# Antibody Fv design against a Streptomycetaceae tetratricopeptide repeat protein

An aspartate at the end of a helix sits among the antibody's loops in this site on the target, a tetratricopeptide repeat protein from Streptomycetaceae. Every structure and outcome here is a computed prediction, with no lab measurement behind it.

Target: MLQPLLDDHGDDLNVRRLAARAYFTSAQLGRARQALEQLVTDLPDDSYLRLMLGRTLQRLSLHEQAAPHLKVAAAMTPEFA

Starting Fv: VH: EVQLVQSGAEVKKPGASVKVSCKASGYTFTSYYMHWVRQAPGQGLEWMGRINPNDGLTNYAQKFQGRVTMTRDTSISTAYMELSRLRSDDTAVYYCARYRFDYWGQGTLVTVSS VL: QSVLTQPPSVSEAPRQRVTISCSGSSSNIGEMLVHWYQQLPGKAPKLLIYYNNKRAAGVSDRFSGSKSGTSASLAISGLQSEDEADYYCAAYDVSLNIWVFGGGTKLTVL

Co-folded model of the target and the binder:
Amino acid sequence: MLQPLLDDHGDDLNVRRLAARAYFTSAQLGRARQALEQLVTDLPDDSYLRLMLGRTLQRLSLHEQAAPHLKVAAAMTPEFA
Amino acid sequence: EVQLVQSGAEVKKPGASVKVSCKASGYTFTSYYMHWVRQAPGQGLEWMGRINPNDGLTNYAQKFQGRVTMTRDTSISTAYMELSRLRSDDTAVYYCARYRFDYWGQGTLVTVSS
Amino acid sequence: QSVLTQPPSVSEAPRQRVTISCSGSSSNIGEMLVHWYQQLPGKAPKLLIYYNNKRAAGVSDRFSGSKSGTSASLAISGLQSEDEADYYCAAYDVSLNIWVFGGGTKLTVL
Repeated sequence: MLQPLLDDHGDDLNVRRLAARAYFTSAQLGRARQALEQLVTDLPDDSYLRLMLGRTLQRLSLHEQAAPHLKVAAAMTPEFA
Repeated sequence: EVQLVQSGAEVKKPGASVKVSCKASGYTFTSYYMHWVRQAPGQGLEWMGRINPNDGLTNYAQKFQGRVTMTRDTSISTAYMELSRLRSDDTAVYYCARYRFDYWGQGTLVTVSS
Repeated sequence: QSVLTQPPSVSEAPRQRVTISCSGSSSNIGEMLVHWYQQLPGKAPKLLIYYNNKRAAGVSDRFSGSKSGTSASLAISGLQSEDEADYYCAAYDVSLNIWVFGGGTKLTVL
């Protein structure tokens, strides 16, 4: 049911954060990656979004691409290390 | 209709400070980051920093750290950028821009001359 | 010397197609999505393309964007005199922790 909300509220950050989290937890990793790449681009200094993108990339076995995001997330919020 | 309306042009002496305002309308002010970008005469665009209007937290480009202060007043949907210890090479048009730089203010010319 | 490199100028005849390049690195275009802006003389920049290839609202389908590796391109087809402007690419740089804009490309329609 997320796609109709995204179609109507595509720029609402709360809706976009919710969608990214739902894709991640339901293992729709391709959709999670796309949503998180856009969110991280819009909010590049949000450590939680960086963590989620890094973790999504890890689950996709894209470890070289994941590393910079995880590094930034840990630097901003050491608990994420 | 989203609009960002900035304060008028300013002429300053070296060593002074300038505070530029950016009044937002047509959207929920606290839901979107506000960026400040400057453009020196005949030059390109230079990002200065951003503020999250919801909590007031900022992130500044290192070049401006210690000289720039970004604030907001949510009761009037207005963001502010103050640049201190002005130099002649701070002469530029200063823009506010929302979020993914999807809407821009009209720009504020700040001229720094002796 | 911009972190993102664009040609300083391009020109092409009316109704033709032009491509404006934007060259970056793995810490910006390689990891982040690219935006493109048009700046008409004396005006503020206007968003054309975001997230590499999505057109902003009201932007003609004559404008398109793409990204490959650490480079991005803006293509403008069916050139018109009102397309004469400066064009900027932008991306966040994760190593510098700043938004970076390309140096800009002045388009002339001859």

Numbering is sequential along each chain and follows no antibody scheme. The aspartate, target Asp42, initially meets heavy-chain Tyr99 and Arg100 and light-chain Tyr51. Each round applies scripted replacements to the running best.

## Light-chain L33N

L33N is flagged for a large predicted loss of affinity. Light-chain Leu33, in CDR-L1, rests against target Glu37, Gln38 and Thr41, and a backbone hydrogen bond links it to Thr41. With asparagine, the complex cannot be placed reliably. A polar amide probably substitutes poorly for leucine's nonpolar surface against this helix.

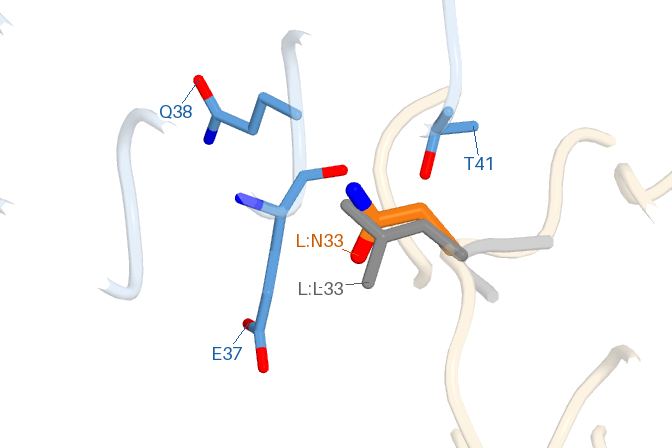
Light-chain L33N overlaid on the earlier pose beside target Glu37, Gln38 and Thr41, with the old side chain gray, the new one orange and target residues blue. Only one of the repeated predictions is pictured each time, with dashes for its possible hydrogen bonds; only those that persist from model to model count as bonds in the text.

## Light-chain M32P

The predicted effect of M32P is weaker binding. Light-chain Met32 lies against target Val40, whereas proline makes no lasting contact. The pose moves, and heavy-chain Arg100 loses its salt bridge to target Asp42. Proline may both lack the reach and constrain CDR-L1.

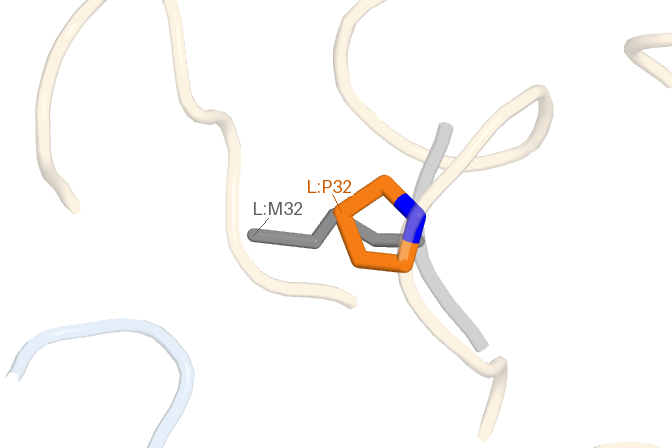
Light-chain M32P, with the old binder overlaid on the new pose and no target residue close enough to draw.

## Heavy-chain S31Y and light-chain Y92K

Against the running best, S31Y with Y92K computes as strongly negative for binding. Heavy-chain Ser31 in CDR-H1 only grazes target Leu13, while light-chain Tyr92 in CDR-L3 leans on target Pro44. The variant has no dependable pose. Added bulk or a charge beside the proline could be responsible, but the pair cannot be separated.

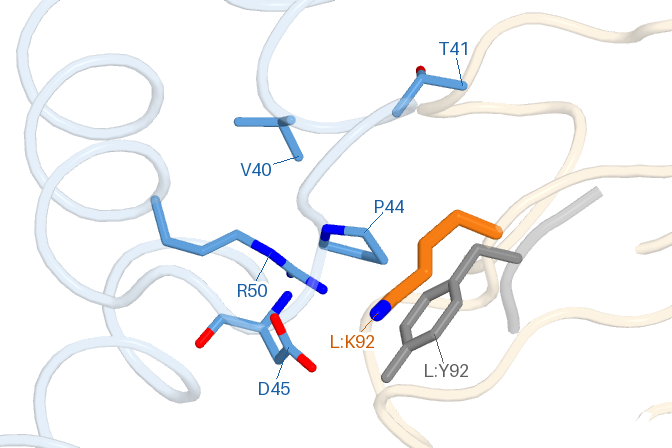
Light-chain Y92K overlaid on the earlier pose near target Pro44, Asp45 and Arg50.

## Light-chain Y92L

Y92L is predicted to leave binding about as it is. Leucine keeps the contact with target Pro44 and adds Asp45, suggesting that a nonaromatic hydrophobe can serve here. The pose shifts, gaining CDR-H1 contacts with target Asp12, Leu13 and Asn14 but losing the one between light-chain Met32 and target Val40. Tyrosine stays.

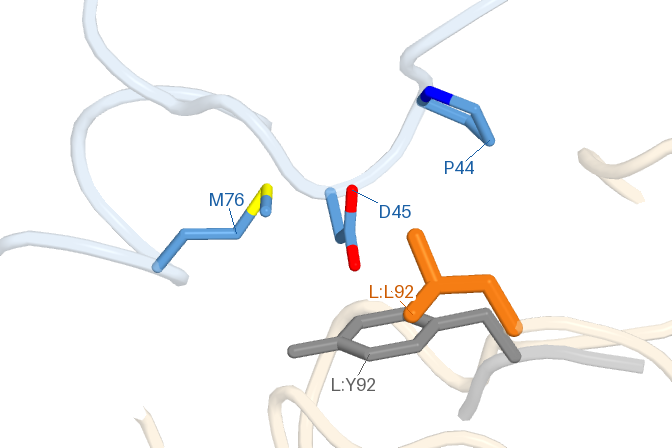
Light-chain Y92L near target Pro44, Asp45 and Met76, with the old binder overlaid on the new pose.

## Heavy-chain Y33R and light-chain Y51E

The Y33R and Y51E variant shows much poorer predicted binding. Heavy-chain Tyr33 in CDR-H1 covers target Leu43. Light-chain Tyr51 in CDR-L2 hydrogen-bonds to target Arg16 and Asp42 and lies against Gln38 and Asp42. No reliable pose emerges with the replacements. Glutamate may repel Asp42, and arginine may suit Leu43 poorly, but neither is tested alone.

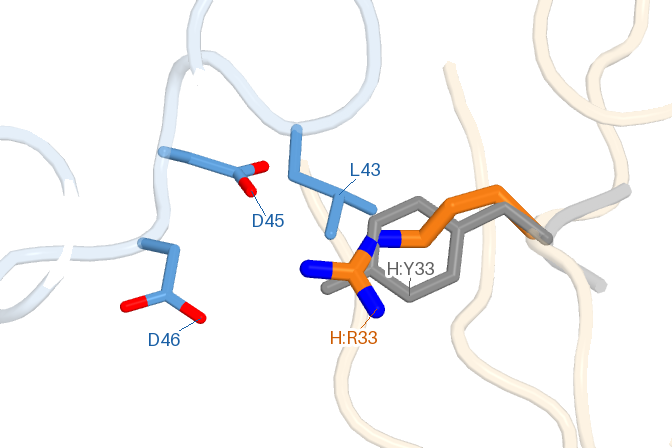
Heavy-chain Y33R overlaid on the earlier pose near target Leu43, Asp45 and Asp46.

## Heavy-chain Y33F

The Y33F variant is modelled as about as good a binder as the running best. Phenylalanine covers target Leu43 just as tyrosine does, so the hydroxyl appears dispensable. The replacement is not kept.

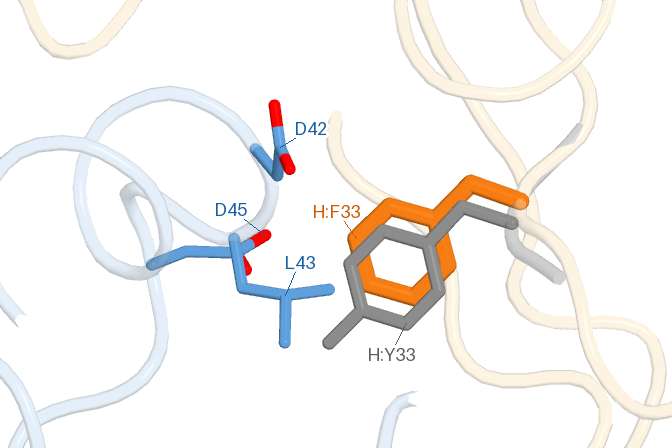
Heavy-chain Y33F near target Asp42, Leu43 and Asp45.

## Light-chain L33I

L33I is flagged for a predicted affinity loss. Isoleucine still touches target Thr41 but gives up Glu37, Gln38 and the backbone hydrogen bond. As the pose shifts, light-chain Tyr51 also loses its hydrogen bond to target Arg16. Isoleucine branches closer to the backbone than leucine, so shape seems to matter here alongside hydrophobicity.

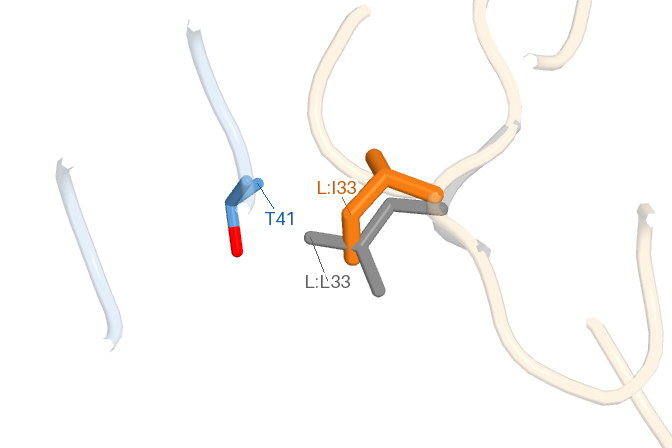
Light-chain L33I beside target Thr41, with the old binder overlaid on the new pose.

## Light-chain Y92E

The expected effect of Y92E is far weaker binding. The ring that meets target Pro44 is gone, and the model finds no trustworthy arrangement. Since leucine is tolerated, the likely problem is a carboxylate facing a nonpolar proline, with target Asp45 nearby.

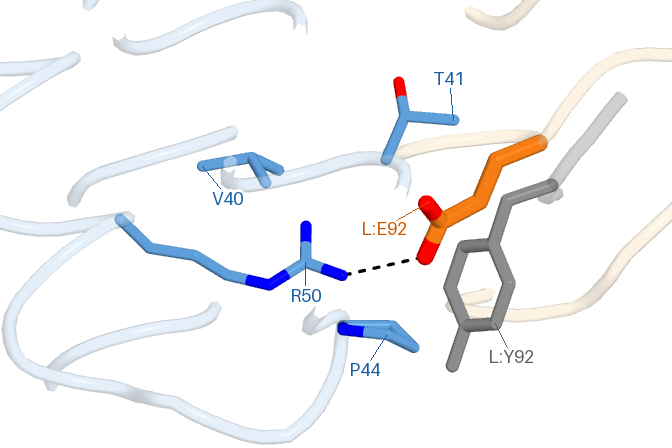
Light-chain Y92E near target Val40, Thr41, Pro44 and Arg50.

## Light-chain E31I and M32E

Computed against the running best, E31I with M32E is negative for binding. In CDR-L1, Glu31 brushes target His69, while Ile31 has no stable partner. Light-chain Glu32 trades methionine's contact with target Val40 for a salt bridge to target Arg50. The pose moves, and light-chain Leu33 loses target Glu37. The new ion pair apparently fails to offset the losses, though neither replacement can be singled out.

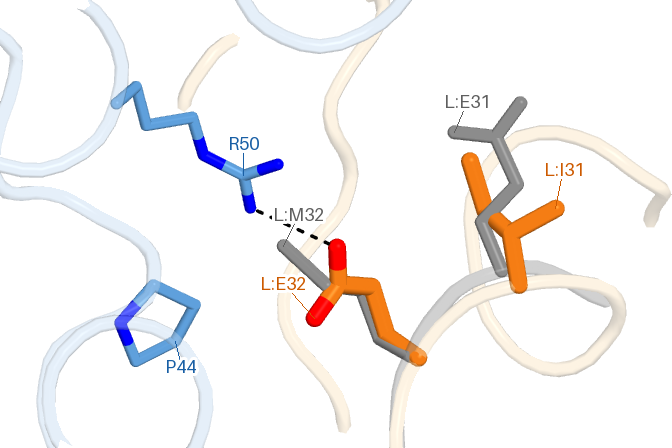
Light-chain E31I and M32E near target Pro44 and Arg50, with the old binder overlaid on the new pose.

## Light-chain E31Y

E31Y is predicted to strengthen binding. Where glutamate only skims target His69, tyrosine settles against target Gln65 and Pro68. Aromatic rings sit well on proline, and this added surface plausibly explains the gain. E31Y enters the running best.

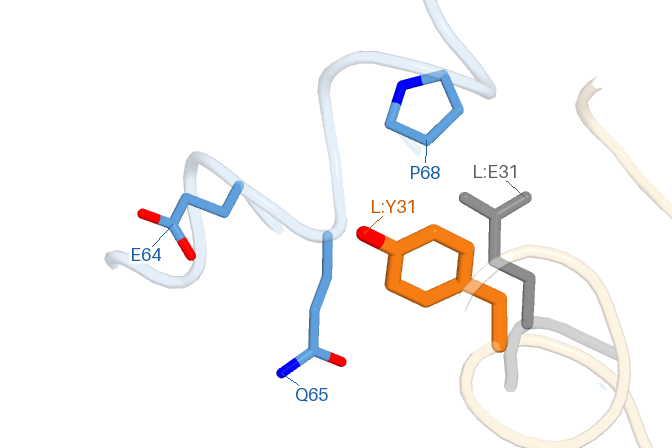
Light-chain E31Y near target Glu64, Gln65 and Pro68.

## Light-chain V94T

The V94T variant shows better predicted binding and is carried forward. Light-chain Val94, in CDR-L3, has marginal contact with target Arg50, Pro68 and Val72, and threonine remains marginal to Arg50 and Val72. These contacts do not explain the gain, although a hydroxyl may suit the neighboring arginine better than a methyl does.

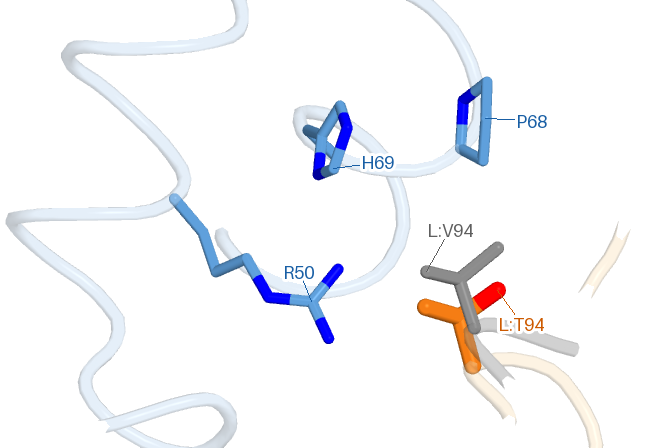
Light-chain V94T near target Arg50, Pro68 and His69.

## Heavy-chain Y99I and light-chain M32F

With Y99I and M32F, the Fv is modelled as a better binder than the running best, and both are kept. In CDR-H3, Ile99 stays against target Asp42 but lacks tyrosine's hydrogen bonds to target Arg16 and Asp42. Light-chain Phe32 retains target Val40 and extends to target Arg50 and His69. The broader ring may help, but the credit belongs to the pair.

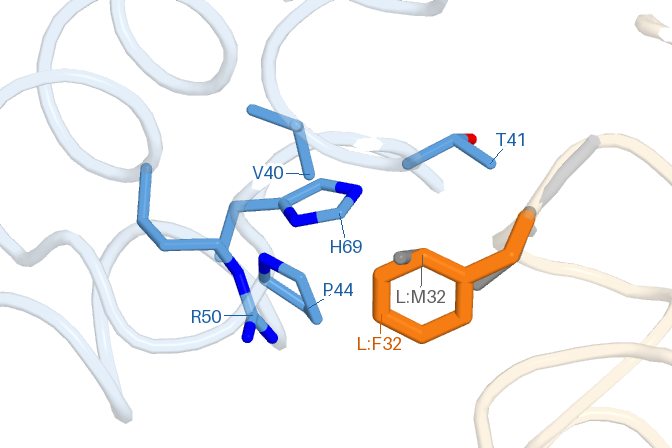
Light-chain M32F near target Val40, Arg50 and His69.

## Heavy-chain M34I

M34I is flagged as making little predicted difference to affinity. Neither side chain at this CDR-H1 position keeps contact with the target, which fits the flat result. Methionine stays.

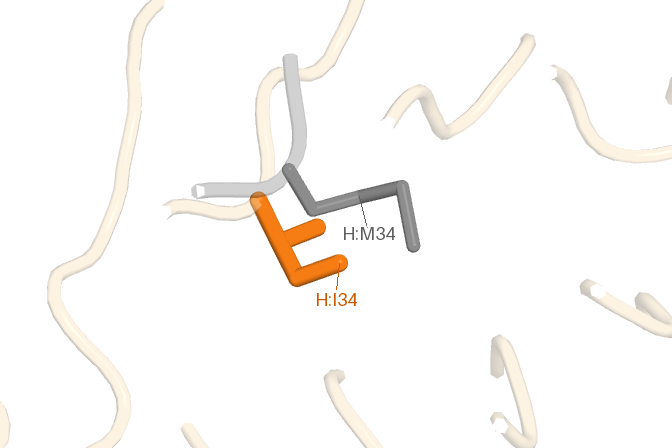
Heavy-chain M34I, with no target residue close enough to draw.

## Light-chain Y51N

The predicted effect of Y51N is much weaker binding. Asparagine merely grazes target Thr41, losing tyrosine's hydrogen bonds to Arg16 and Asp42 and its contact with Gln38. The pose slips, separating heavy-chain Asn59 from target Asp45 and light-chain Phe32 from target Val40. Asparagine is probably too short to span these partners.

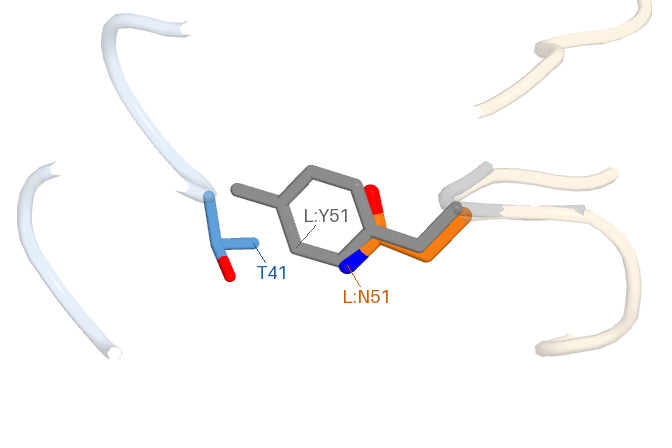
Light-chain Y51N beside target Thr41, with the old binder overlaid on the new pose.

## Heavy-chain Y33Q

Against the running best, Y33Q computes as roughly flat for binding and is not kept. Glutamine still lies against target Leu43, which heavy-chain Ile99 now also reaches. This position apparently does not need a ring.

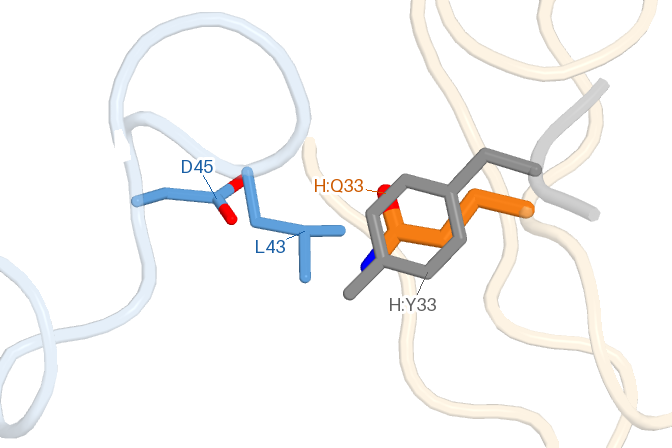
Heavy-chain Y33Q near target Leu43 and Asp45.

## The overall best design

The best design carries light-chain E31Y, M32F and V94T and heavy-chain Y99I. Its predicted binding is far better than the start's, and its interface is modelled confidently. In this complex, light-chain Thr94 hydrogen-bonds to target Arg50.

Final Fv: VH: EVQLVQSGAEVKKPGASVKVSCKASGYTFTSYYMHWVRQAPGQGLEWMGRINPNDGLTNYAQKFQGRVTMTRDTSISTAYMELSRLRSDDTAVYYCARIRFDYWGQGTLVTVSS VL: QSVLTQPPSVSEAPRQRVTISCSGSSSNIGYFLVHWYQQLPGKAPKLLIYYNNKRAAGVSDRFSGSKSGTSASLAISGLQSEDEADYYCAAYDTSLNIWVFGGGTKLTVL

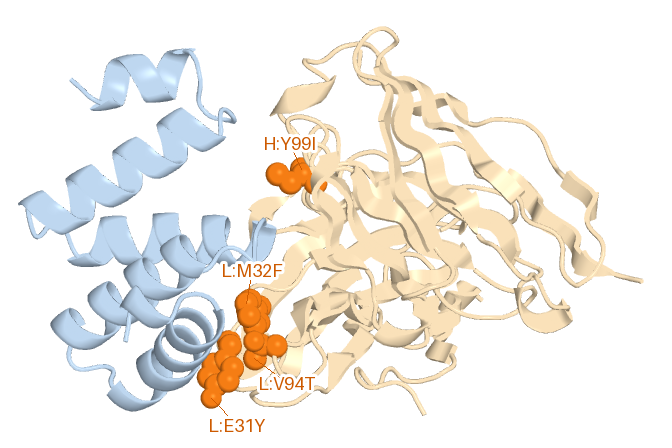
The final complex, with the target pale blue, the binder pale orange and side chains that differ from the start as orange spheres.

## What the target wants

The predictions favor light-chain Leu33 against the target helix at Glu37, Gln38 and Thr41, and light-chain Tyr51 spanning target Arg16 and Asp42. They also favor a nonpolar side chain, tyrosine or leucine, at light-chain 92 over target Pro44. Predicted gains come with light-chain Tyr31 on target Pro68, a small hydroxyl at light-chain 94 near target Arg50, and light-chain Phe32 together with heavy-chain Ile99.

Heavy-chain Arg100 pairs with target Asp42, heavy-chain Arg50 and Asn59 hold target Asp45, and light-chain Trp99 rests on target Thr41, though none is tested by replacement. Heavy-chain 33 accepts tyrosine, phenylalanine or glutamine.

On the light chain, the predictions argue against asparagine or isoleucine at 33, asparagine at 51, proline at 32 and glutamate at 92.